# Mutations in a minibinder against a family I36 peptidase inhibitor

The target is a peptidase inhibitor of family I36 from Sphaerisporangium, or possibly one domain of it.

Target sequence: MVLSAASLAVSTGVLGMGTAHAAYSECNSSPQRLCLWDGSNGTGAKYEYGGDWSGCVNVVSTWNDRISSAYNRMSIPVTLYQHANCSGGISYFRQGISGNVGGGIGNKVTSIWFGY

Starting binder sequence: MTKEELIDAIYERLKARGLEALAEALKDGGDNAGLVLAFVDHQKPHGKPITRESVRAFLSRFDEETVRIFYDALA

Here is the predicted structure of the unmutated complex.
Amino acid sequence: MVLSAASLAVSTGVLGMGTAHAAYSECNSSPQRLCLWDGSNGTGAKYEYGGDWSGCVNVVSTWNDRISSAYNRMSIPVTLYQHANCSGGISYFRQGISGNVGGGIGNKVTSIWFGY
Amino acid sequence: MTKEELIDAIYERLKARGLEALAEALKDGGDNAGLVLAFVDHQKPHGKPITRESVRAFLSRFDEETVRIFYDALA
């Protein structure tokens, strides 16, 4: 009881968390959202953009330069940018794609473009 | 190079090599392949041919640094 409920809410998720897929499964699709993590492979703290988003959004200061992985469960693509106001290097996440931030900008993401 | 010069050079690379340049950039994977994939996705749903105008339209929202990343990905 205690192991399954509290300290080891990991009896399935955390034992699988080292494989990354369990952590990405924590990103719900209803409503549609973009999930971001400060660890690789969907691990660590999570930040979410839920609902309808479009255009360029600067990452809040507490999450700037922290994003290491993402799962795009929106119906539009998103582009992660190295610099504010959607400039600099990029990592592109198609609809339904999860993975580590690429483009050499892991832990350097400062803004996000929602859409094409 | 300026942003406008980069856009023109990108088009010339695409004209000279066509879809081969895009395919090679995607196959190599590299850190910059994501922008190439974004271009492919932009073109594919619209059915637009690769023209100077379509390349400029896609790149118009990016700053010079980002356009240079795209240029370099097509090297």
């Amino acid at each position: 009881m205690v192991l399954s409920a509290a300290s080891l809410a990991v009896s399935t998720g955390v034992l699988g968390m080292g494989t990354a897929h369990a952590a990405y499964s924590e990103c719900n699709s209803s409503p549609q959202r973009l999930c971001l993590w400060d660890g690789s492979n969907g691990t660590g703290a999570k930040y979410e953009y839920g609902g309808d988003w479009s255009g360029c959004v600067n990452v809040v200061s507490t999450w700037n330069d922290r994003i290491s992985s993402a799962y795009n469960r929106m119906s539009i693509p998103v582009t992660l940018y190295q610099h504010a106001n959607c400039s600099g290097g990029i990592s592109y996440f198609r609809q339904g794609i999860s993975g580590n931030v690429g483009g050499g900008i892991g832990n350097k993401v400062t803004s996000i473009w929602f859409g094409y | 190079m300026t942003k406008e010069e980069l856009i023109d050079a990108i088009y010339e690379r695409l004209k000279a090599r066509g879809l081969e340049a895009l395919a090679e950039a995607l196959k190599d994977g590299g850190d910059n392949a994501g922008l190439v994939l974004a271009f492919v996705d932009h073109q594919k749903p619209h059915g637009k041919p690769i023209t100077r105008e379509s390349v400029r339209a896609f790149l118009s929202r990016f700053d010079e640094e980002t356009v240079r990343i795209f240029y370099d990905a097509l090297a």

All structures and outcomes here are computed rather than measured, with each effect on binding inferred from a predicted complex and the scoring of its interface.

## Helix 3 and the end of helix 4

The first candidate carries Asp31Ile and Asp41Asn, both in binder helix 3. Neither aspartate has known contacts, because the starting design cannot be placed reliably on the target. Computed binding goes down. The variant has no reliable placement either, so the cost of removing these negative charges cannot be traced to a contact or to one mutation. The starting design remains the running best.

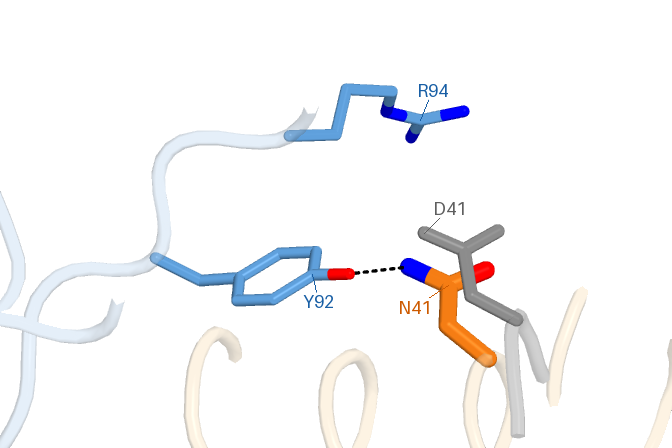
Asp41Asn is shown near target Tyr92 and Arg94, with the old side chain in gray, the new one in orange and target residues in blue. Throughout, dashed lines are the polar contacts of just the one model drawn; the text counts only contacts that most of the models share.

Arg61Leu, in binder helix 4, is paired with Phe62Met in the following loop, again replacing residues with no assignable partners. The pair is predicted to be neutral and is not kept. The variant does settle into a defined position: Leu61 lies against target Ser87 and forms a backbone-to-backbone hydrogen bond with Gly88, while Met62 meets target Ile90. Plausible contacts alone evidently do not guarantee a gain.

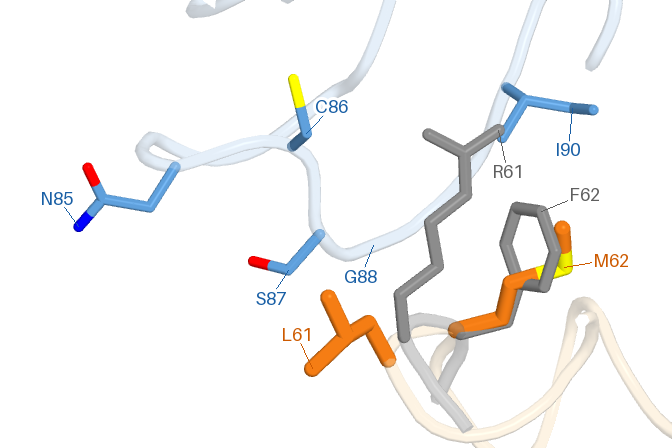
Arg61Leu and Phe62Met are shown near target Asn85, Cys86, Ser87, Gly88 and Ile90, with the old binder laid onto the new pose.

Leu35His puts a polar ring into helix 3 of the starting design, in place of a leucine whose contacts are undefined. This candidate is inferior by the score and is dropped. Its docking is still uncertain, so a preference for a nonpolar residue here is only a tentative reading.

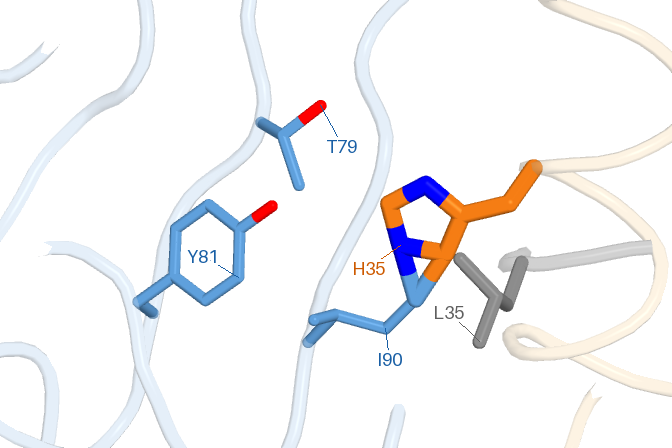
Leu35His is shown with target Thr79, Tyr81 and Ile90.

Pro45His changes a residue late in helix 3, also without established contacts. Computed binding goes up sharply, and this becomes the running best. The complex is now well defined, with His45 resting against target Tyr116. Histidine offers a flat ring to the tyrosine and restores the backbone NH that proline lacks, and either could help seat the helix.

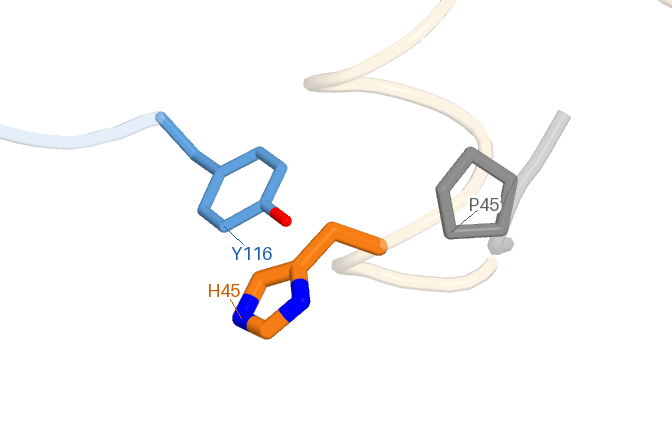
Pro45His is shown with target Tyr116.

The neighboring mutation Lys44Ile replaces a binder lysine that has no persistent contact with the target. The predicted effect is neutral, and the lysine stays. Isoleucine finds no steady partner either, which probably explains why trading a charge for a hydrophobic group matters so little.

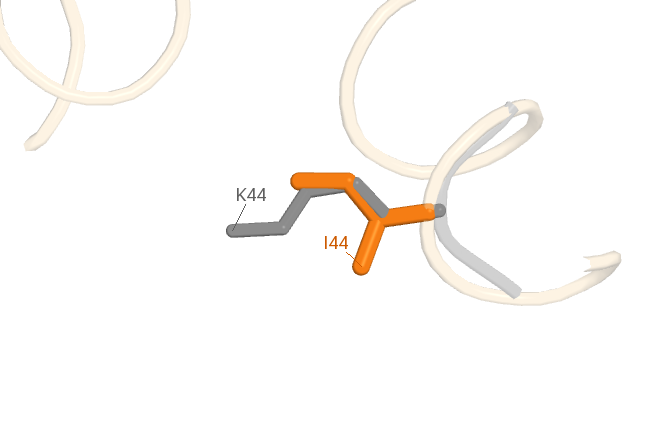
Lys44Ile is shown, with no target residue near enough to be drawn.

## The surface around target Tyr92 and Arg94

The next candidate combines Ala38Gln in helix 3 with Glu65Ala in helix 5. In the running best, Ala38 sits against target Tyr92 and Glu65 against target Gly88. The combination is predicted to be deleterious and is set aside. Gln38 keeps the Tyr92 contact and reaches target Thr79, to which it hydrogen bonds, while Ala65 loses touch with the target. The longer side chain may crowd a close approach, or the Gly88 contact may be missed; the two cannot be separated here.

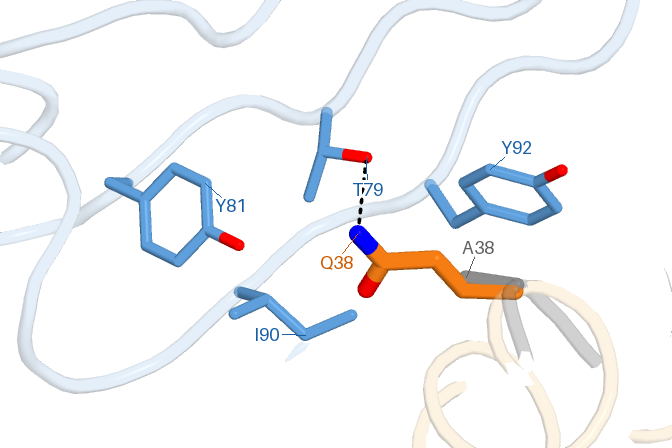
Ala38Gln is shown with target Thr79, Tyr81, Ile90 and Tyr92.

Leu37Asp introduces an acid where the binder's leucine lies across target Tyr92 and Arg94. Computed binding is essentially unchanged, so leucine is retained. Asp37 touches both residues and adds a salt bridge to Arg94, while binder Asp31 loses its contact with target Gly102. The new charge pair may simply offset the reduced nonpolar surface and that lost contact.

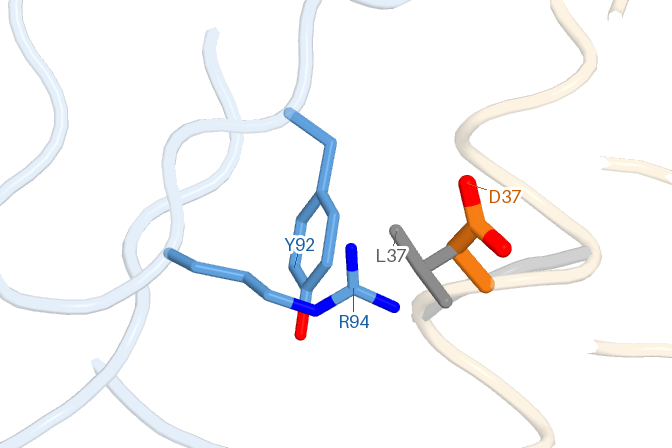
Leu37Asp is shown with target Tyr92 and Arg94.

Leu37Arg and Asp41Arg are then made together. Leu37 contacts target Tyr92 and Arg94, while Asp41 hydrogen bonds to Tyr92, lies against Tyr92 and Tyr116, and forms a salt bridge with Arg94. Computed binding falls steeply, and the candidate is discarded. The binder can no longer be placed with confidence. A likely cause is that the salt bridge is gone and long, positive side chains now face the target's own arginine, although the share of each mutation is unknown.

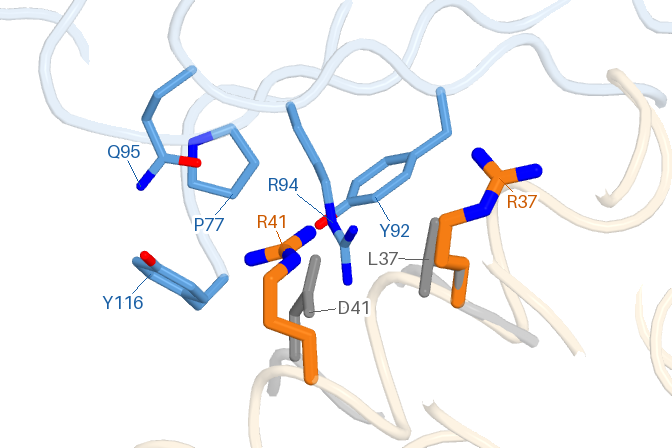
Asp41Arg and Leu37Arg are shown near target Pro77, Tyr92, Arg94, Gln95 and Tyr116, with the variant laid onto the earlier design's pose.

## Helix 3 at target Tyr116, Ile90 and the glycine loop

Gln43Val and His46Phe both fall near the end of binder helix 3. Gln43 has no lasting target contact, and His46 only grazes target Tyr116. The candidate is superior by the score, and both mutations join Pro45His in the running best. Phe46 now presses against Tyr116 and Val43 stays clear of the target, while binder Asp41 loses its packing against Tyr92. A larger, nonpolar ring on the tyrosine is an appealing explanation, but neither mutation is tested alone.

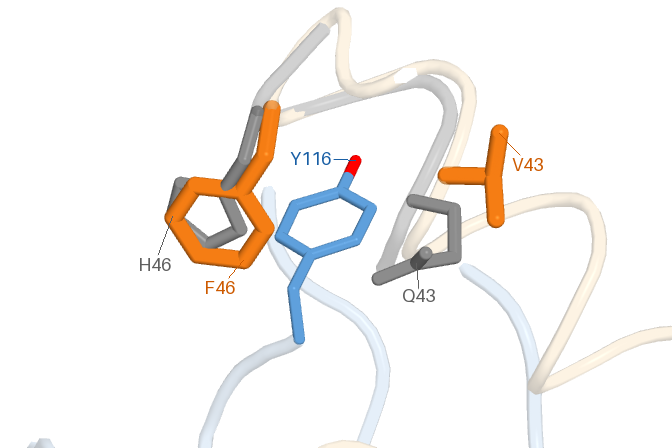
His46Phe and Gln43Val are shown with target Tyr116.

Leu35Ile swaps one isomer for another at a binder position that now rests on target Ile90. The mutation is predicted to be strongly beneficial and is carried forward. Ile35 keeps the same partner, and binder Thr66 in helix 5 now reaches Ile90 as well. Moving the branch point closer to the backbone may let the two helices fit more snugly around this hydrophobic residue, though the change in contacts is modest for so large an effect.

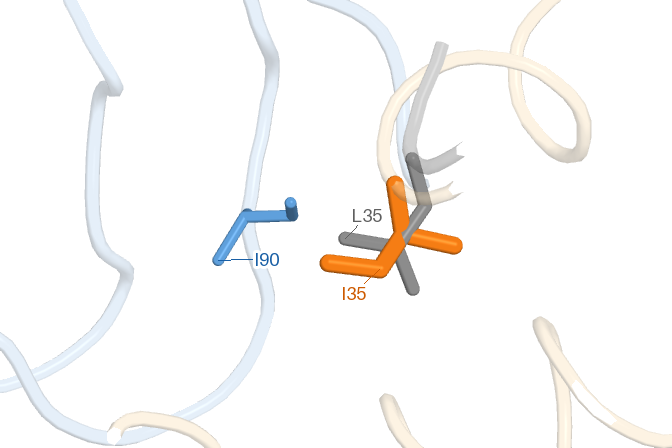
Leu35Ile is shown with target Ile90.

Ile35Pro alters the same position, where isoleucine touches target Ile90. Computed binding goes down, and Ile35 stays. Proline still meets Ile90, but it offers less nonpolar surface and cannot donate a backbone hydrogen bond within the helix. Together with the histidine result, this suggests that the site suits a branched aliphatic side chain on a regular helix.

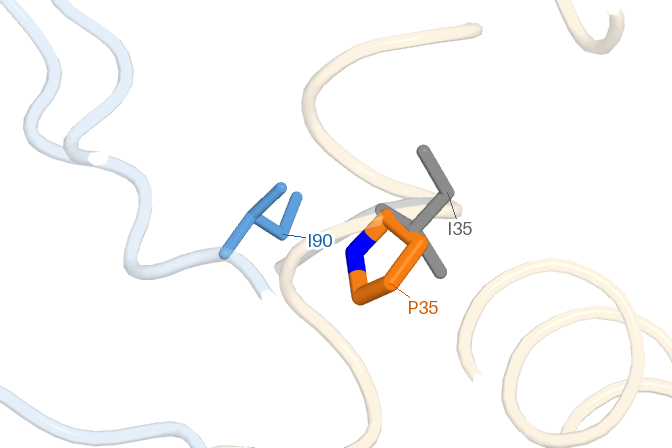
Ile35Pro is shown with target Ile90.

Asp31Glu lengthens a binder acid that lies against target Gly102 and Gly103 and hydrogen bonds to the Gly103 backbone. By the score the two designs are about equal, and aspartate is kept. Glu31 preserves the hydrogen bond but no longer nestles against the glycines. Glycine leaves the backbone exposed, so a suitable polar partner may matter more here than close packing.

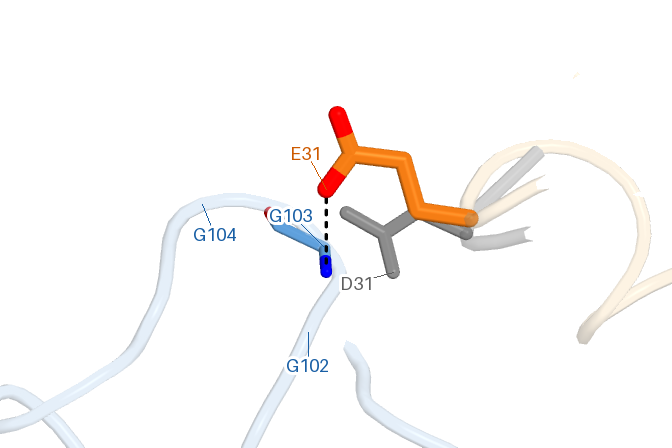
Asp31Glu is shown with target Gly102, Gly103 and Gly104.

## The aromatic surface from target Tyr81 to Tyr116

Phe62Trp enlarges the binder loop residue that sits on target Tyr81 and Ile90. It is predicted to be strongly deleterious and is not adopted. Trp62 touches the same residues, so the contacts do not explain the loss. The bulkier indole may fit poorly in a space that accommodates phenylalanine and, in the earlier paired mutation, the flexible methionine.

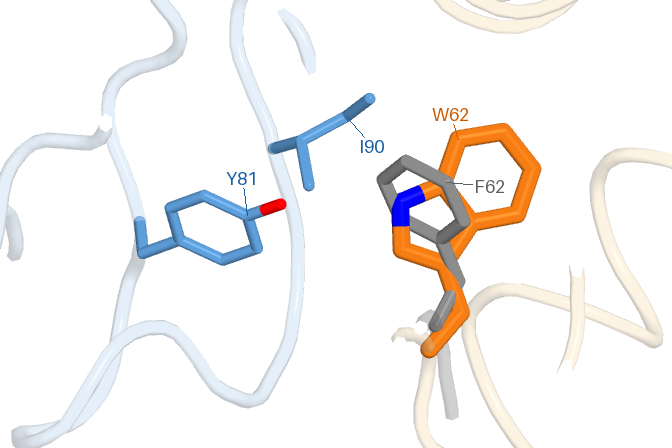
Phe62Trp is shown with target Tyr81 and Ile90.

Another candidate joins Ala38Leu with Arg61Ala. Binder Ala38 contacts target Tyr92, while Arg61 only brushes target Tyr81, Cys86, Trp113 and Tyr116. The result is inferior by the score, leaving the running best unchanged. Leu38 stays on Tyr92, Ala61 has no steady contact, and binder Asp31 no longer packs against target Gly103. As with glutamine, a larger residue at 38 may push helix 3 outward, but the loss of the arginine could equally be responsible.

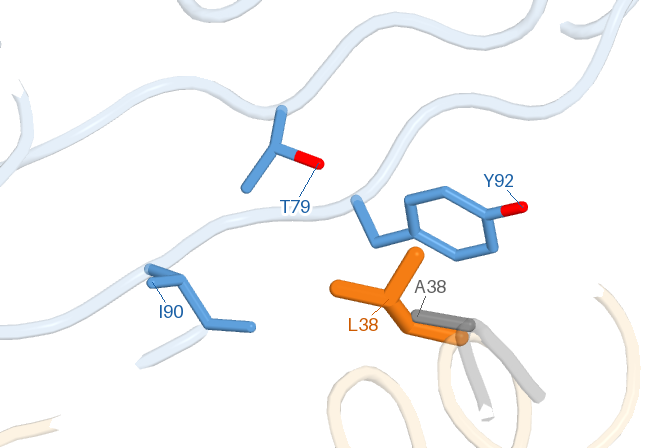
Ala38Leu is shown with target Thr79, Ile90 and Tyr92.

Asp41Phe replaces the binder acid that, in the current running best, hydrogen bonds to target Tyr92, packs against Tyr92 and Tyr116, and pairs with Arg94. Computed binding drops sharply, and the mutation is rejected. No dependable docking remains. Despite the nearby tyrosines, a phenyl ring is apparently a poor substitute, being bulkier and unable to make either polar interaction. This fits the earlier losses in candidates with asparagine or arginine here, and this time the position is changed alone.

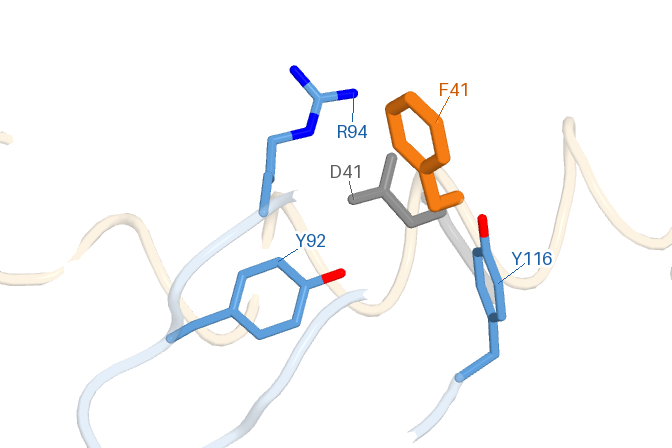
Asp41Phe is shown near target Tyr92, Arg94 and Tyr116, with the variant laid onto the earlier design's pose.

Phe46Met is combined with Arg61Gln. Binder Phe46 rests on target Tyr116, and Arg61 lightly touches target Tyr81, Cys86, Trp113 and Tyr116. The pair is predicted to be highly deleterious, so neither is kept. Met46 makes no steady contact, while Gln61 hydrogen bonds to Tyr81. Elsewhere, the binder's Asp31 and Thr66 lose their packing against target Gly103 and Ile90, respectively. These distant losses suggest that the whole binder shifts, which either mutation could cause.

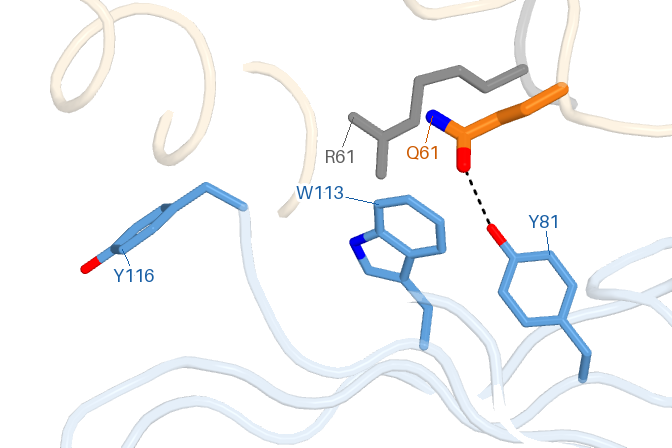
Arg61Gln is shown with target Tyr81, Trp113 and Tyr116.

His45Leu exchanges the binder ring lying against target Tyr116 for an aliphatic group. The candidate is far inferior by the score, and histidine stays. Leu45 still touches Tyr116, so the identity of the partner does not account for the drop. Since leucine also has a backbone NH and favors helices, the earlier gain probably reflects more than the removal of proline, with histidine's flat shape or polarity contributing.

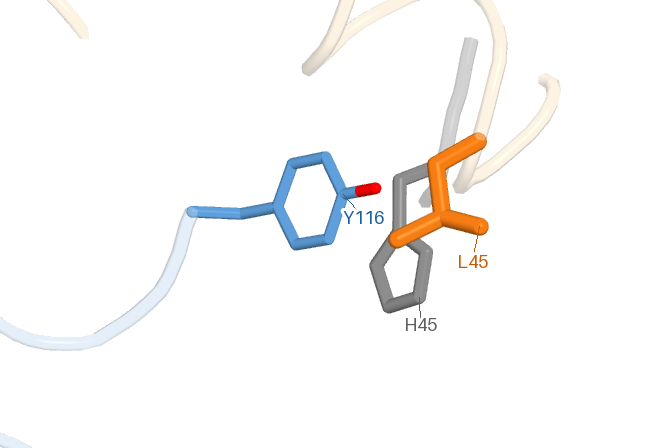
His45Leu is shown with target Tyr116.

## The complete interface

The overall best design carries Leu35Ile, Gln43Val, Pro45His and His46Phe. Its computed binding is far above that of the starting design, and its interface is predicted with confidence.

Final binder sequence: MTKEELIDAIYERLKARGLEALAEALKDGGDNAGIVLAFVDHVKHFGKPITRESVRAFLSRFDEETVRIFYDALA

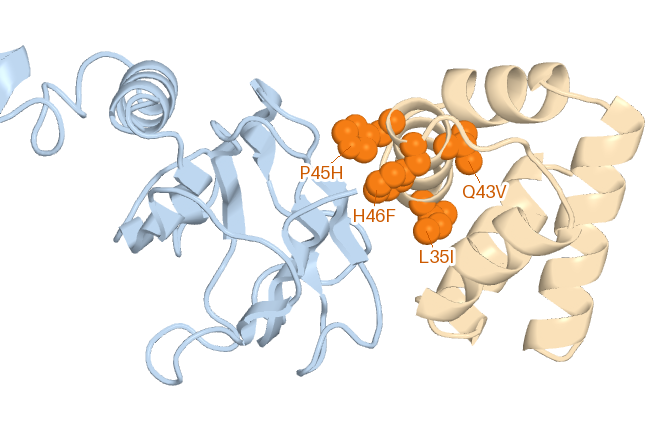
The final complex is shown with the target in pale blue, the binder in pale orange and the side chains that differ from the start as orange spheres.

The predictions favor a binder that lays helix 3 across target Ile90, Tyr92, Arg94 and Tyr116. At binder position 41 they favor aspartate, which can engage both Tyr92 and Arg94. Target Tyr116 appears to want rings, with histidine at binder position 45 and, on less direct evidence, phenylalanine at 46. Target Ile90 is best served by Ile35 and Phe62, supported by Thr66, while binder Asp63 contacts the nearby target Gly88.

Other positions allow more choice. Either acid at binder position 31 reaches the target's Gly103 backbone, leucine and aspartate do about equally well at 37, and position 44 tolerates lysine or isoleucine. Alanine at 38 and arginine at 61 are the cautious options, since they were replaced only alongside other mutations.

The predictions argue against removing the acid at binder position 41, placing arginines together opposite target Arg94, and using proline or histidine at 35, leucine at 45 or tryptophan at 62. An added hydrogen bond or salt bridge is not enough by itself to raise computed binding, whereas a small change in side-chain shape at target Ile90 can raise it greatly.